The surface this nanobody covered on UPF0235 protein ADL15_42155 centered on a strand near the start of the target chain, with a helix to one side and further strands and loops nearby. The binder reached it mainly through its long CDR3 loop.

Target sequence: MAKRDVPSGVSVPVRVRPGAGRTRVGGRYAGPHGPALIVAVGAPAVDGRATEAVRRALAEALGVRAAVVALRIGATSRDKVFTVDAPAGDLESRLAGLLGD

Starting nanobody: QVQLQESGGGLVQAGGSLRLSCAASGRTSSLSTMGWFRQAPGKEREFVATVRLSNGNTVYADFVKGRFTLSRDNAKNMVYLQMNSLKPEDTAVYYCGADNYVNLLPERVIMDYWGQGTQVTVSS

Co-folded model of the target and the binder:
């Protein structure tokens, strides 16, 4: 095959809702990077603390290790994009469920 | 590490057709997605069509569905956009984009690499 069989990463746009009483992953938001998954965390969105909380929450919701989830864009923004180093096929149905489909 | 070169733009009468090509070179084995975007004067760049390179799954913007067909040749690292039934509102610079990541929510795709664009002008 011309394409390598190495697992490809997935790009997941996220809308952060900081200061939540409970961590929650789910729902769809129409954001500047396109449709985004809503992630609510207790940490404030300013100063970068929310990024780590969101990374861990996203990893748990997708059933992957936190080590394979990394911030791509949006260090100081509520509109973030993460990469997930896992096969897209493993993530498609889980992400659809989280989006409320 | 990836270079993209568009070709096939030009001037065409309304109702006509054009076929755009995009050649990818460099470290193309890491690419997961390629596609086409466009930007008319005074407007934001907008999604036209993308393809997931591993399986050929394609997504089209609502405004071009049915008139444009995206295809690929993975062996040559090429994607094509066949544009039929062109309208004056299709006039824009068309950009090839490529990405190392699959975006499962693809309607506004972030891309790692962009071409320089090819002008498409549709006259009435």
């Amino acid at each position: 095959m011309a394409k390598r069989d190495v697992p490809s990463g997935v790009s997941v746009p996220v809308r952060v809702r900081p200061g939540a009483g409970r961590t929650r992953v789910g729902g769809r938001y129409a954001g500047p990077h396109g449709p985004a998954l809503i992630v609510a965390v207790g940490a404030p969105a300013v100063d970068g603390r929310a990024t780590e909380a969101v990374r861990r929450a996203l990893a748990e919701a997708l059933g992957v290790r936190a080590a394979v989830v990394a911030l791509r864009i949006g260090a100081t923004s509520r509109d973030k994009v993460f990469t997930v180093d896992a096969p897209a096929g493993d993530l498609e149905s889980r992400l659809a469920g989280l989006l409320g489909d | 590490q990836v270079q993209l070169q568009e070709s096939g733009g030009g001037l065409v009468q309304a109702g006509g057709s054009l076929r755009l090509s995009c050649a990818a070179s460099g470290r193309t084995s890491s690419l997961s997605t390629m596609g086409w975007f466009r930007q008319a004067p005074g407007k934001e760049r907008e999604f036209v069509a993308t393809v997931r390179l591993s399986n050929g799954n394609t997504v089209y913007a609502d405004f071009v569905k049915g008139r444009f067909t995206l295809s690929r040749d993975n062996a040559k690292n090429m994607v094509y956009l066949q544009m039929n039934s062109l309208k004056p509102e299709d006039t824009a610079v068309y950009y090839c984009g490529a990405d190392n990541y699959v975006n499962l929510l693809p309607e506004r795709v972030i891309m790692d690499y962009w071409g320089q664009g090819t002008q498409v002008t549709v006259s009435s």

All structures and binding effects here were computed, and only experiments could confirm them. Each mutant was built from, and compared with, the best design so far, called the incumbent.

## Ser32Gln and Met111Gln

The first mutant changed serine 32 to glutamine in CDR1 and methionine 111 to glutamine in CDR3. The serine had hydrogen-bonded to target Ser8, and the methionine had grazed target Arg72. The predicted interaction was essentially unaffected, so the starting design stayed. Gln32 lost the hydrogen bond, Gln111 remained peripheral, and binder Val109 gained contact with target His33.

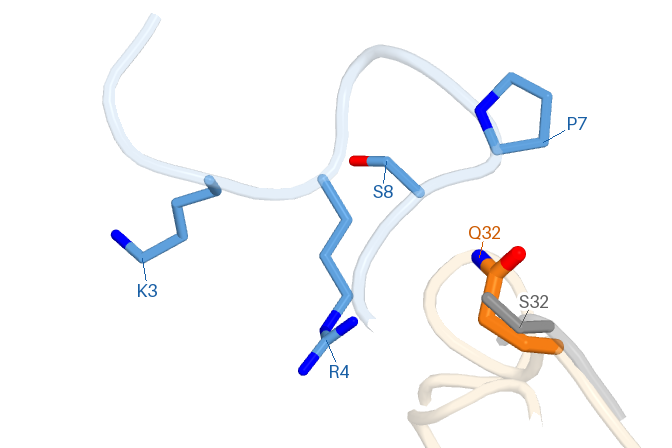
Serine 32 to glutamine, with the old side chain gray, the new one orange, and target residues including Pro7 and Ser8 blue. In every panel, a dashed line is a polar contact in that particular model; the text counts only contacts that most of the models share.

## Ser32Gln and Arg108Phe

Serine 32 to glutamine returned alongside arginine 108 to phenylalanine, in CDR3. The arginine had skimmed target Pro32, His33 and Gly34. This was predicted to be a far better binder and became the incumbent. Phe108 lay against target Ser11, Pro13, His33 and Val81, while Gln32 made no lasting contact. That pointed toward position 108, although neither substitution was tested alone.

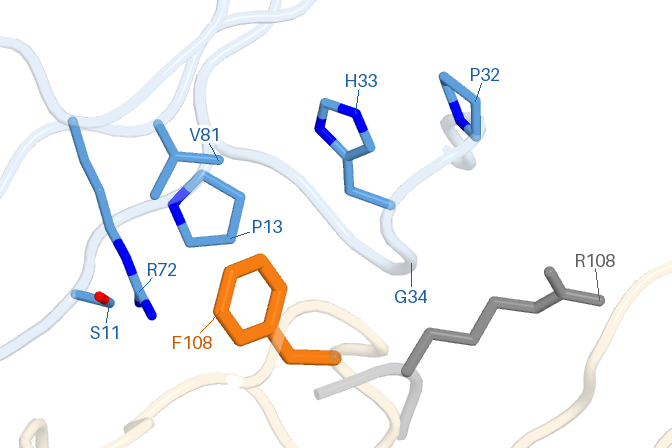
Arginine 108 to phenylalanine, with target Ser11, Pro13, His33 and Val81.

## Tyr101Lys and Ile110Asp

Two CDR3 substitutions followed, tyrosine 101 to lysine and isoleucine 110 to aspartate. The tyrosine had covered target Pro7 through Val10, Arg72 and Thr83, and the isoleucine had met target His33 and Ile73. The computed verdict was a severely impaired binder, with no reliable placement on the target. Putting charges at two packing positions probably removed too much nonpolar contact.

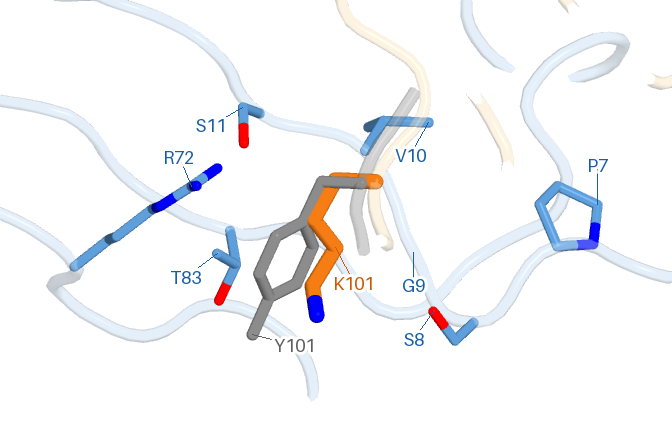
Tyrosine 101 to lysine, with target Pro7 through Ser11, Arg72 and Thr83.

## Asn103Leu and Pro106Ile

Asparagine 103 to leucine and proline 106 to isoleucine replaced CDR3 residues that had only brushed target Ser11 and Pro35, respectively. The mutant was expected to bind far less strongly. Leu103 found no stable partner, and Ile106 remained marginal. The contacts did not explain the drop, though the original residues may have supported the loop's shape.

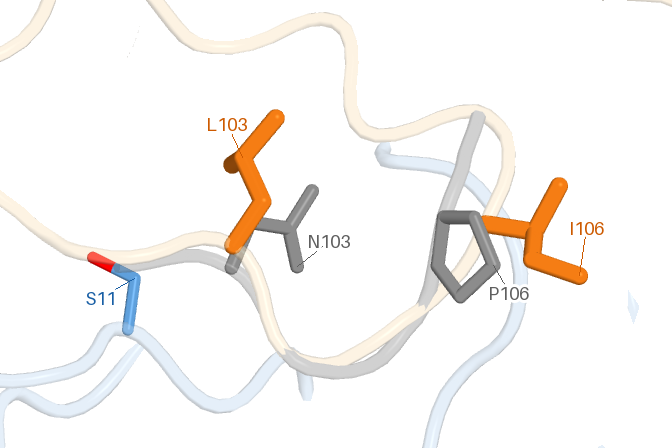
Asparagine 103 to leucine and proline 106 to isoleucine, with target Ser11.

## Asp99His

Aspartate 99 to histidine altered a CDR3 residue that had formed a salt bridge with target Arg72. Predicted affinity fell sharply. His99 hydrogen-bonded to target Ser11 instead, apparently a poor exchange for pairing opposite charges.

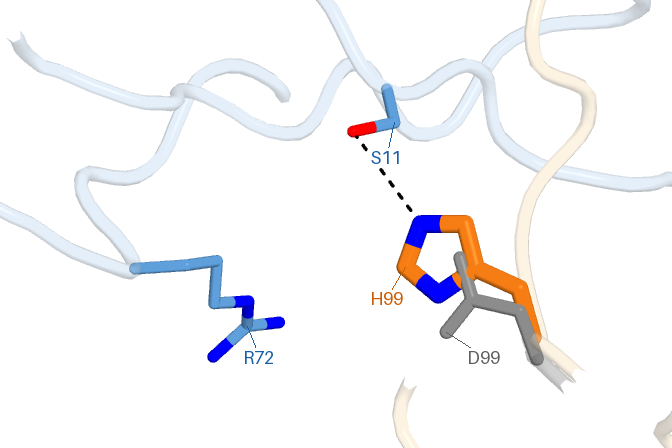
Aspartate 99 to histidine, with target Ser11 and Arg72.

## Arg52Ser

In CDR2, arginine 52 to serine replaced the salt-bridge partner of target Glu92. The modelled interaction suffered. Ser52 made no lasting target contact, probably because it was too short and lacked the charge to engage the helix's glutamate.

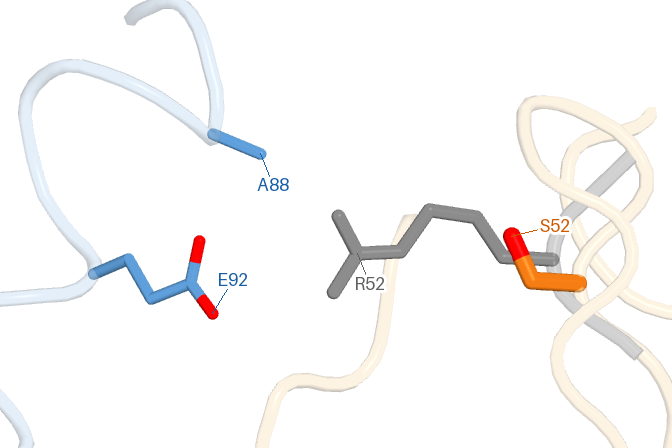
Arginine 52 to serine, with target Ala88 and Glu92.

## Ser30Asp and Ile110Ala

Serine 30 to aspartate, at a CDR1 position without a regular target partner, accompanied isoleucine 110 to alanine, beside target His33 and Ile73. The prediction was a worse binder. Asp30 stayed unengaged, and Ala110 retained only the His33 contact. Lost packing was a plausible cause, though the aspartate could have contributed.

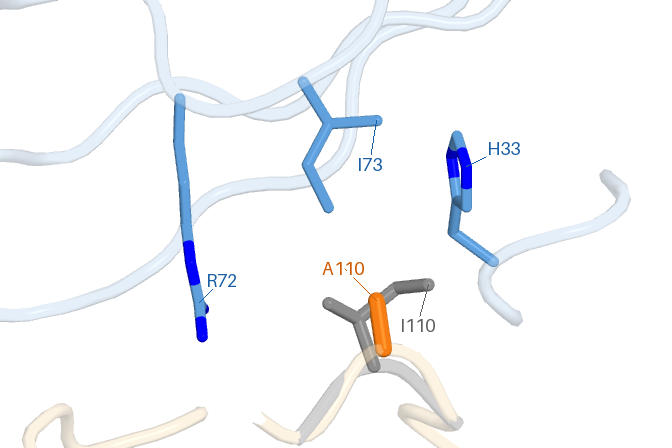
Isoleucine 110 to alanine, with target His33, Arg72 and Ile73.

## Ile110Phe

Isoleucine 110 to phenylalanine changed that same contact with target His33 and Ile73, this time alone. The computed verdict was an impaired binder. The ring rested against target Arg72 and Ile73 and gave up His33, suggesting that shape mattered here as well as hydrophobicity.

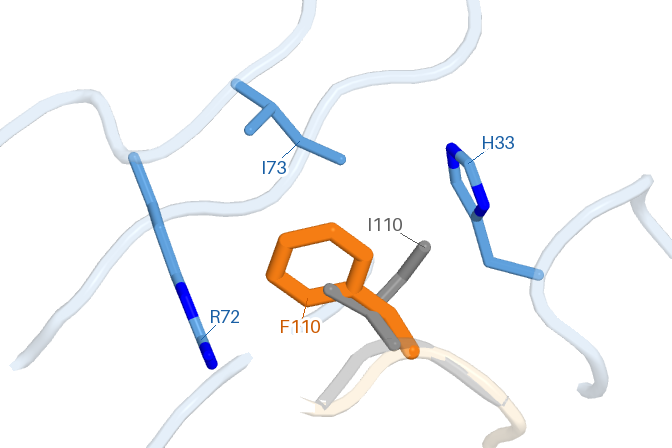
Isoleucine 110 to phenylalanine, with target His33, Arg72 and Ile73.

## Val109Thr

Valine 109 to threonine modified a CDR3 residue that had held target His33 through packing and a backbone hydrogen bond. The mutant was expected to bind about as strongly, and the incumbent stayed. Thr109 kept that bond and traded packing for another hydrogen bond to the histidine's backbone, apparently an even exchange between similarly shaped side chains.

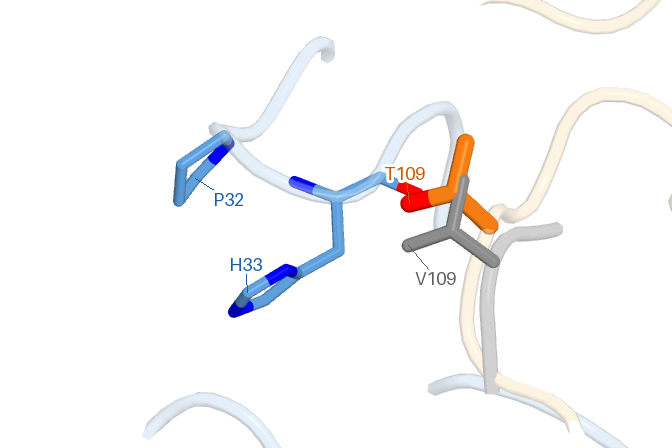
Valine 109 to threonine, with target Pro32 and His33.

## Tyr101Asp

Tyrosine 101 to aspartate replaced the ring spanning target Pro7 through Val10, Arg72 and Thr83. Predicted affinity fell. Yet Asp101 hydrogen-bonded to the target's Ser11, Thr83 and Gly9 backbone, and formed a salt bridge with Arg72. These bonds may not have repaid the loss of the broad ring and the cost of stripping water from a charge.

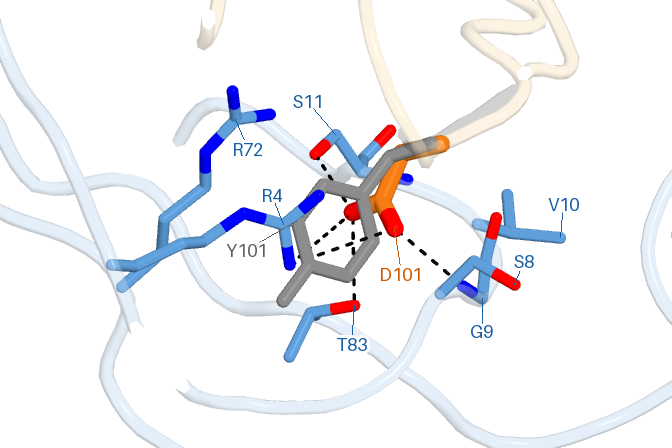
Tyrosine 101 to aspartate, with target Gly9, Ser11, Arg72 and Thr83.

## Gln32Asn and Phe108Arg

Glutamine 32 to asparagine came with phenylalanine 108 to arginine. The glutamine had been unengaged, while the ring had touched target Ser11, Pro13, His33 and Val81. The modelled interaction suffered badly. Asn32 hydrogen-bonded to target Ser8, but Arg108 only grazed target His33. This again suggested that arginine fitted poorly, without isolating its effect.

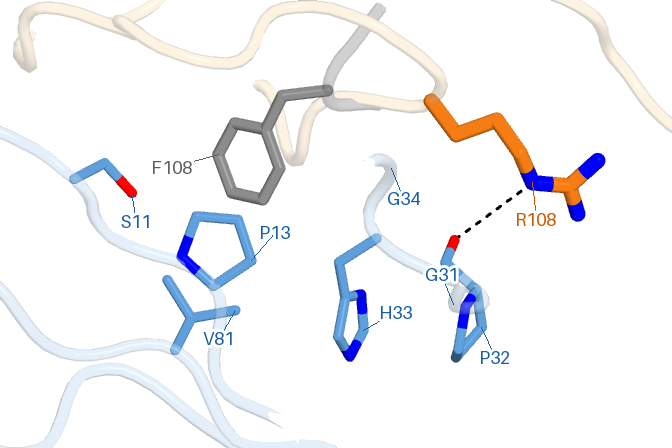
Phenylalanine 108 to arginine, with target Ser11, Pro13, His33 and Val81.

## Met111Gln

Methionine 111 to glutamine now appeared alone, at the fringe of target Arg72. It was predicted to be a better binder and became the incumbent. Gln111 still hardly met the arginine, but binder Leu104 gained a backbone hydrogen bond with target Ser11, and binder Ile110 shifted from target His33 to Val81. The benefit was probably indirect, through the way CDR3 settled.

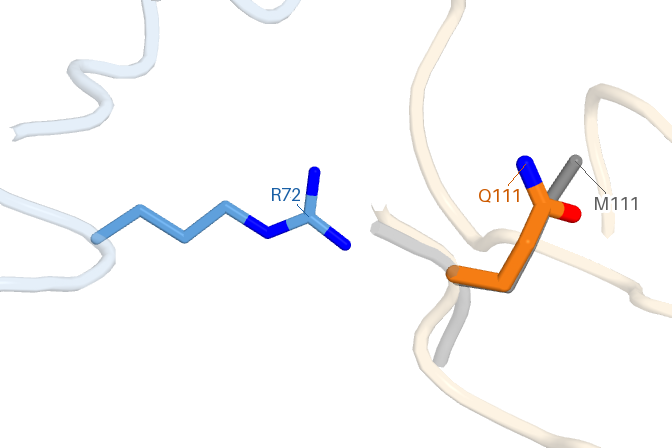
Methionine 111 to glutamine, with target Arg72.

## Leu105Val

Leucine 105 to valine shortened a CDR3 side chain nestled against target Pro13, Ala36 and Leu99. The computed verdict was a weaker binder. Val105 touched target Pro13 and Pro35, and binder Leu104 lost its backbone bond to target Ser11. Valine was apparently too short to reach the helix.

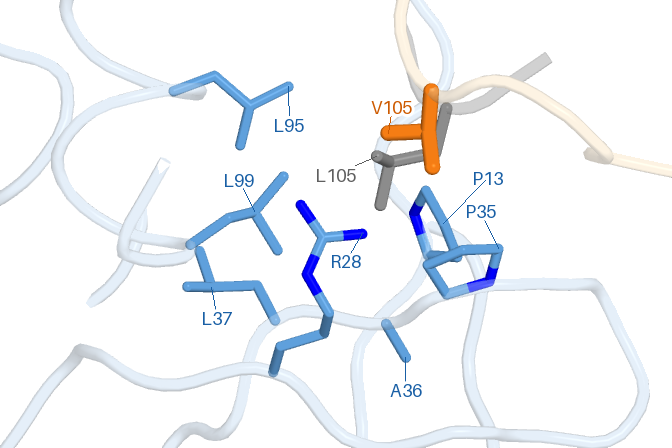
Leucine 105 to valine, with target Pro13, Pro35, Ala36 and Leu99.

## Asp99Val

Aspartate 99 to valine revisited the salt bridge with target Arg72. The mutant was expected to bind much less strongly. Val99 had no consistent target contact. Two very different replacements had now fared poorly, suggesting that the negative charge was what counted.

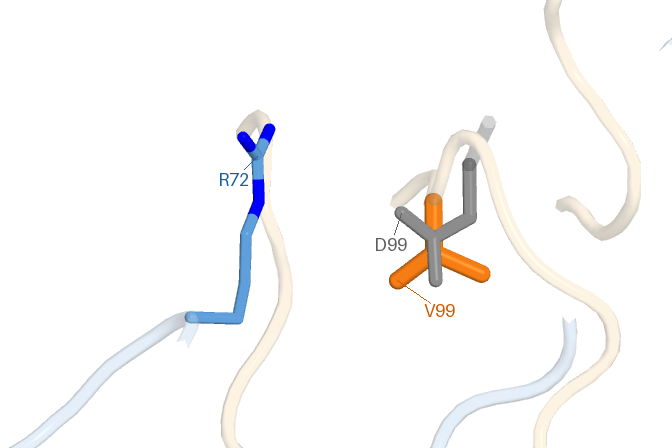
Aspartate 99 to valine, with target Arg72.

## Phe108Gln

Phenylalanine 108 to glutamine replaced a ring that by then lay against target Pro13, His33, Gly34 and Val81. Predicted affinity rose, making this the incumbent. Gln108 kept the Pro13 contact and hydrogen-bonded to target Ser11. Binder Val109 and Ile110 regained packing with target His33, and binder Leu105 reached target Leu95. An aromatic ring was evidently unnecessary, and the slimmer amide may have let its neighbors fit better.

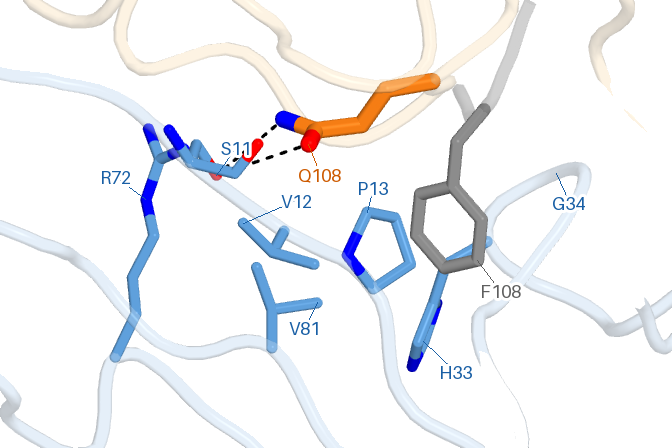
Phenylalanine 108 to glutamine, with target Ser11, Pro13, His33 and Val81.

## Leu105Glu

Leucine 105 to glutamate changed the side chain sitting among target Pro13, Ala36, Leu95 and Leu99. The predicted interaction suffered greatly, and no dependable bound arrangement emerged. This nonpolar patch probably could not accommodate a buried charge.

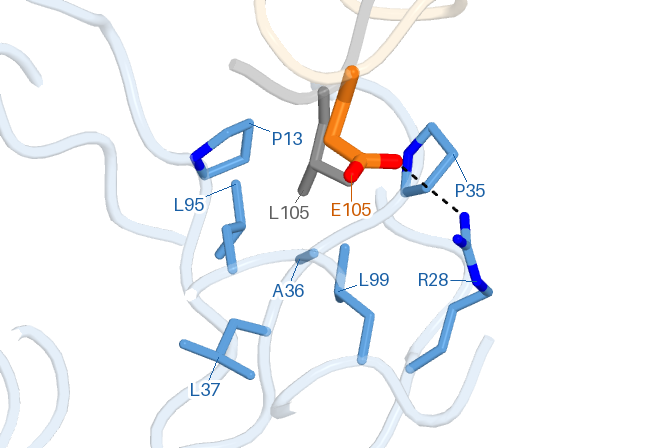
Leucine 105 to glutamate, with target Pro13, Ala36, Leu95 and Leu99.

## Leu105Tyr

Leucine 105 to tyrosine offered the same patch an aromatic ring. The prediction was a far worse binder. Tyr105 kept target Leu95 and Leu99 but exchanged Pro13 and Ala36 for Pro35, suggesting that the larger, flatter side chain could not sit where leucine had.

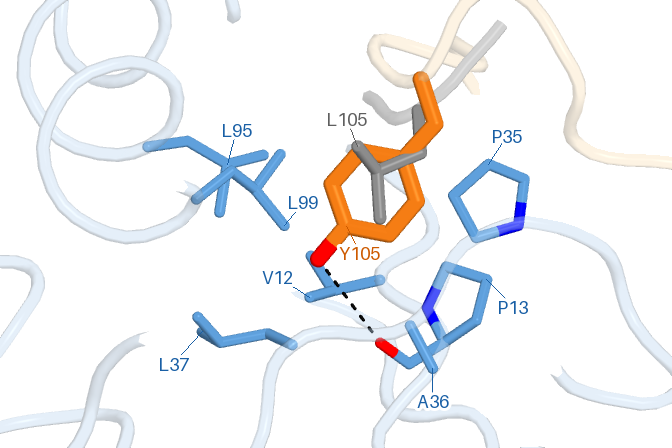
Leucine 105 to tyrosine, with target Pro13, Pro35, Leu95 and Leu99.

## What the predictions favored

The best design overall carried serine 32 to glutamine, arginine 108 to glutamine and methionine 111 to glutamine. It was predicted to bind far better than the start, with a confidently modelled interface.

Final nanobody: QVQLQESGGGLVQAGGSLRLSCAASGRTSSLQTMGWFRQAPGKEREFVATVRLSNGNTVYADFVKGRFTLSRDNAKNMVYLQMNSLKPEDTAVYYCGADNYVNLLPEQVIQDYWGQGTQVTVSS

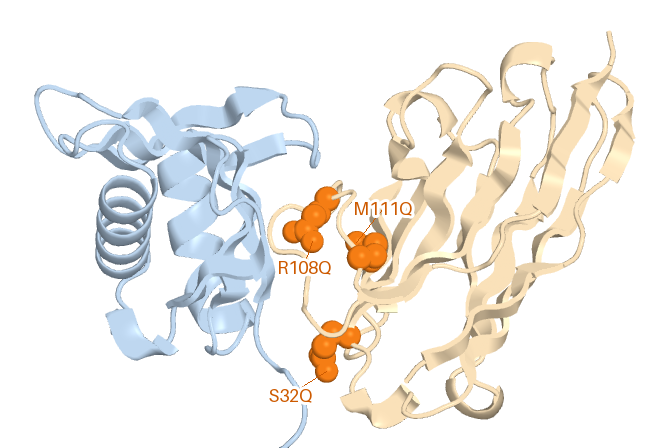
The final complex, with the target pale blue, the binder pale orange, and side chains differing from the start as orange spheres.

The predictions favored a CDR3 laid along the target's early strand, with the backbones of binder Val102 and Leu104 bonded to it and their hydrophobic side chains against the helix. They preferred a broad tyrosine at binder position 101, leucine at 105 and isoleucine at 110. At 108 they favored a neutral residue that reached target Pro13, especially glutamine, which also bonded to target Ser11. Glutamine at 111 seemed to help indirectly. Complementary charges completed the interface, with binder Asp99 and the untested Asp112 facing target Arg72, and binder Arg52 facing target Glu92.

The predictions argued against breaking the salt bridges at binder positions 52 and 99, placing charge at 101 or 105, and resizing 105 or 110. Less certainly, because those substitutions came in pairs, they also discouraged arginine at 108, aspartate at 110, and replacing Asn103 and Pro106, however little those two touched the target.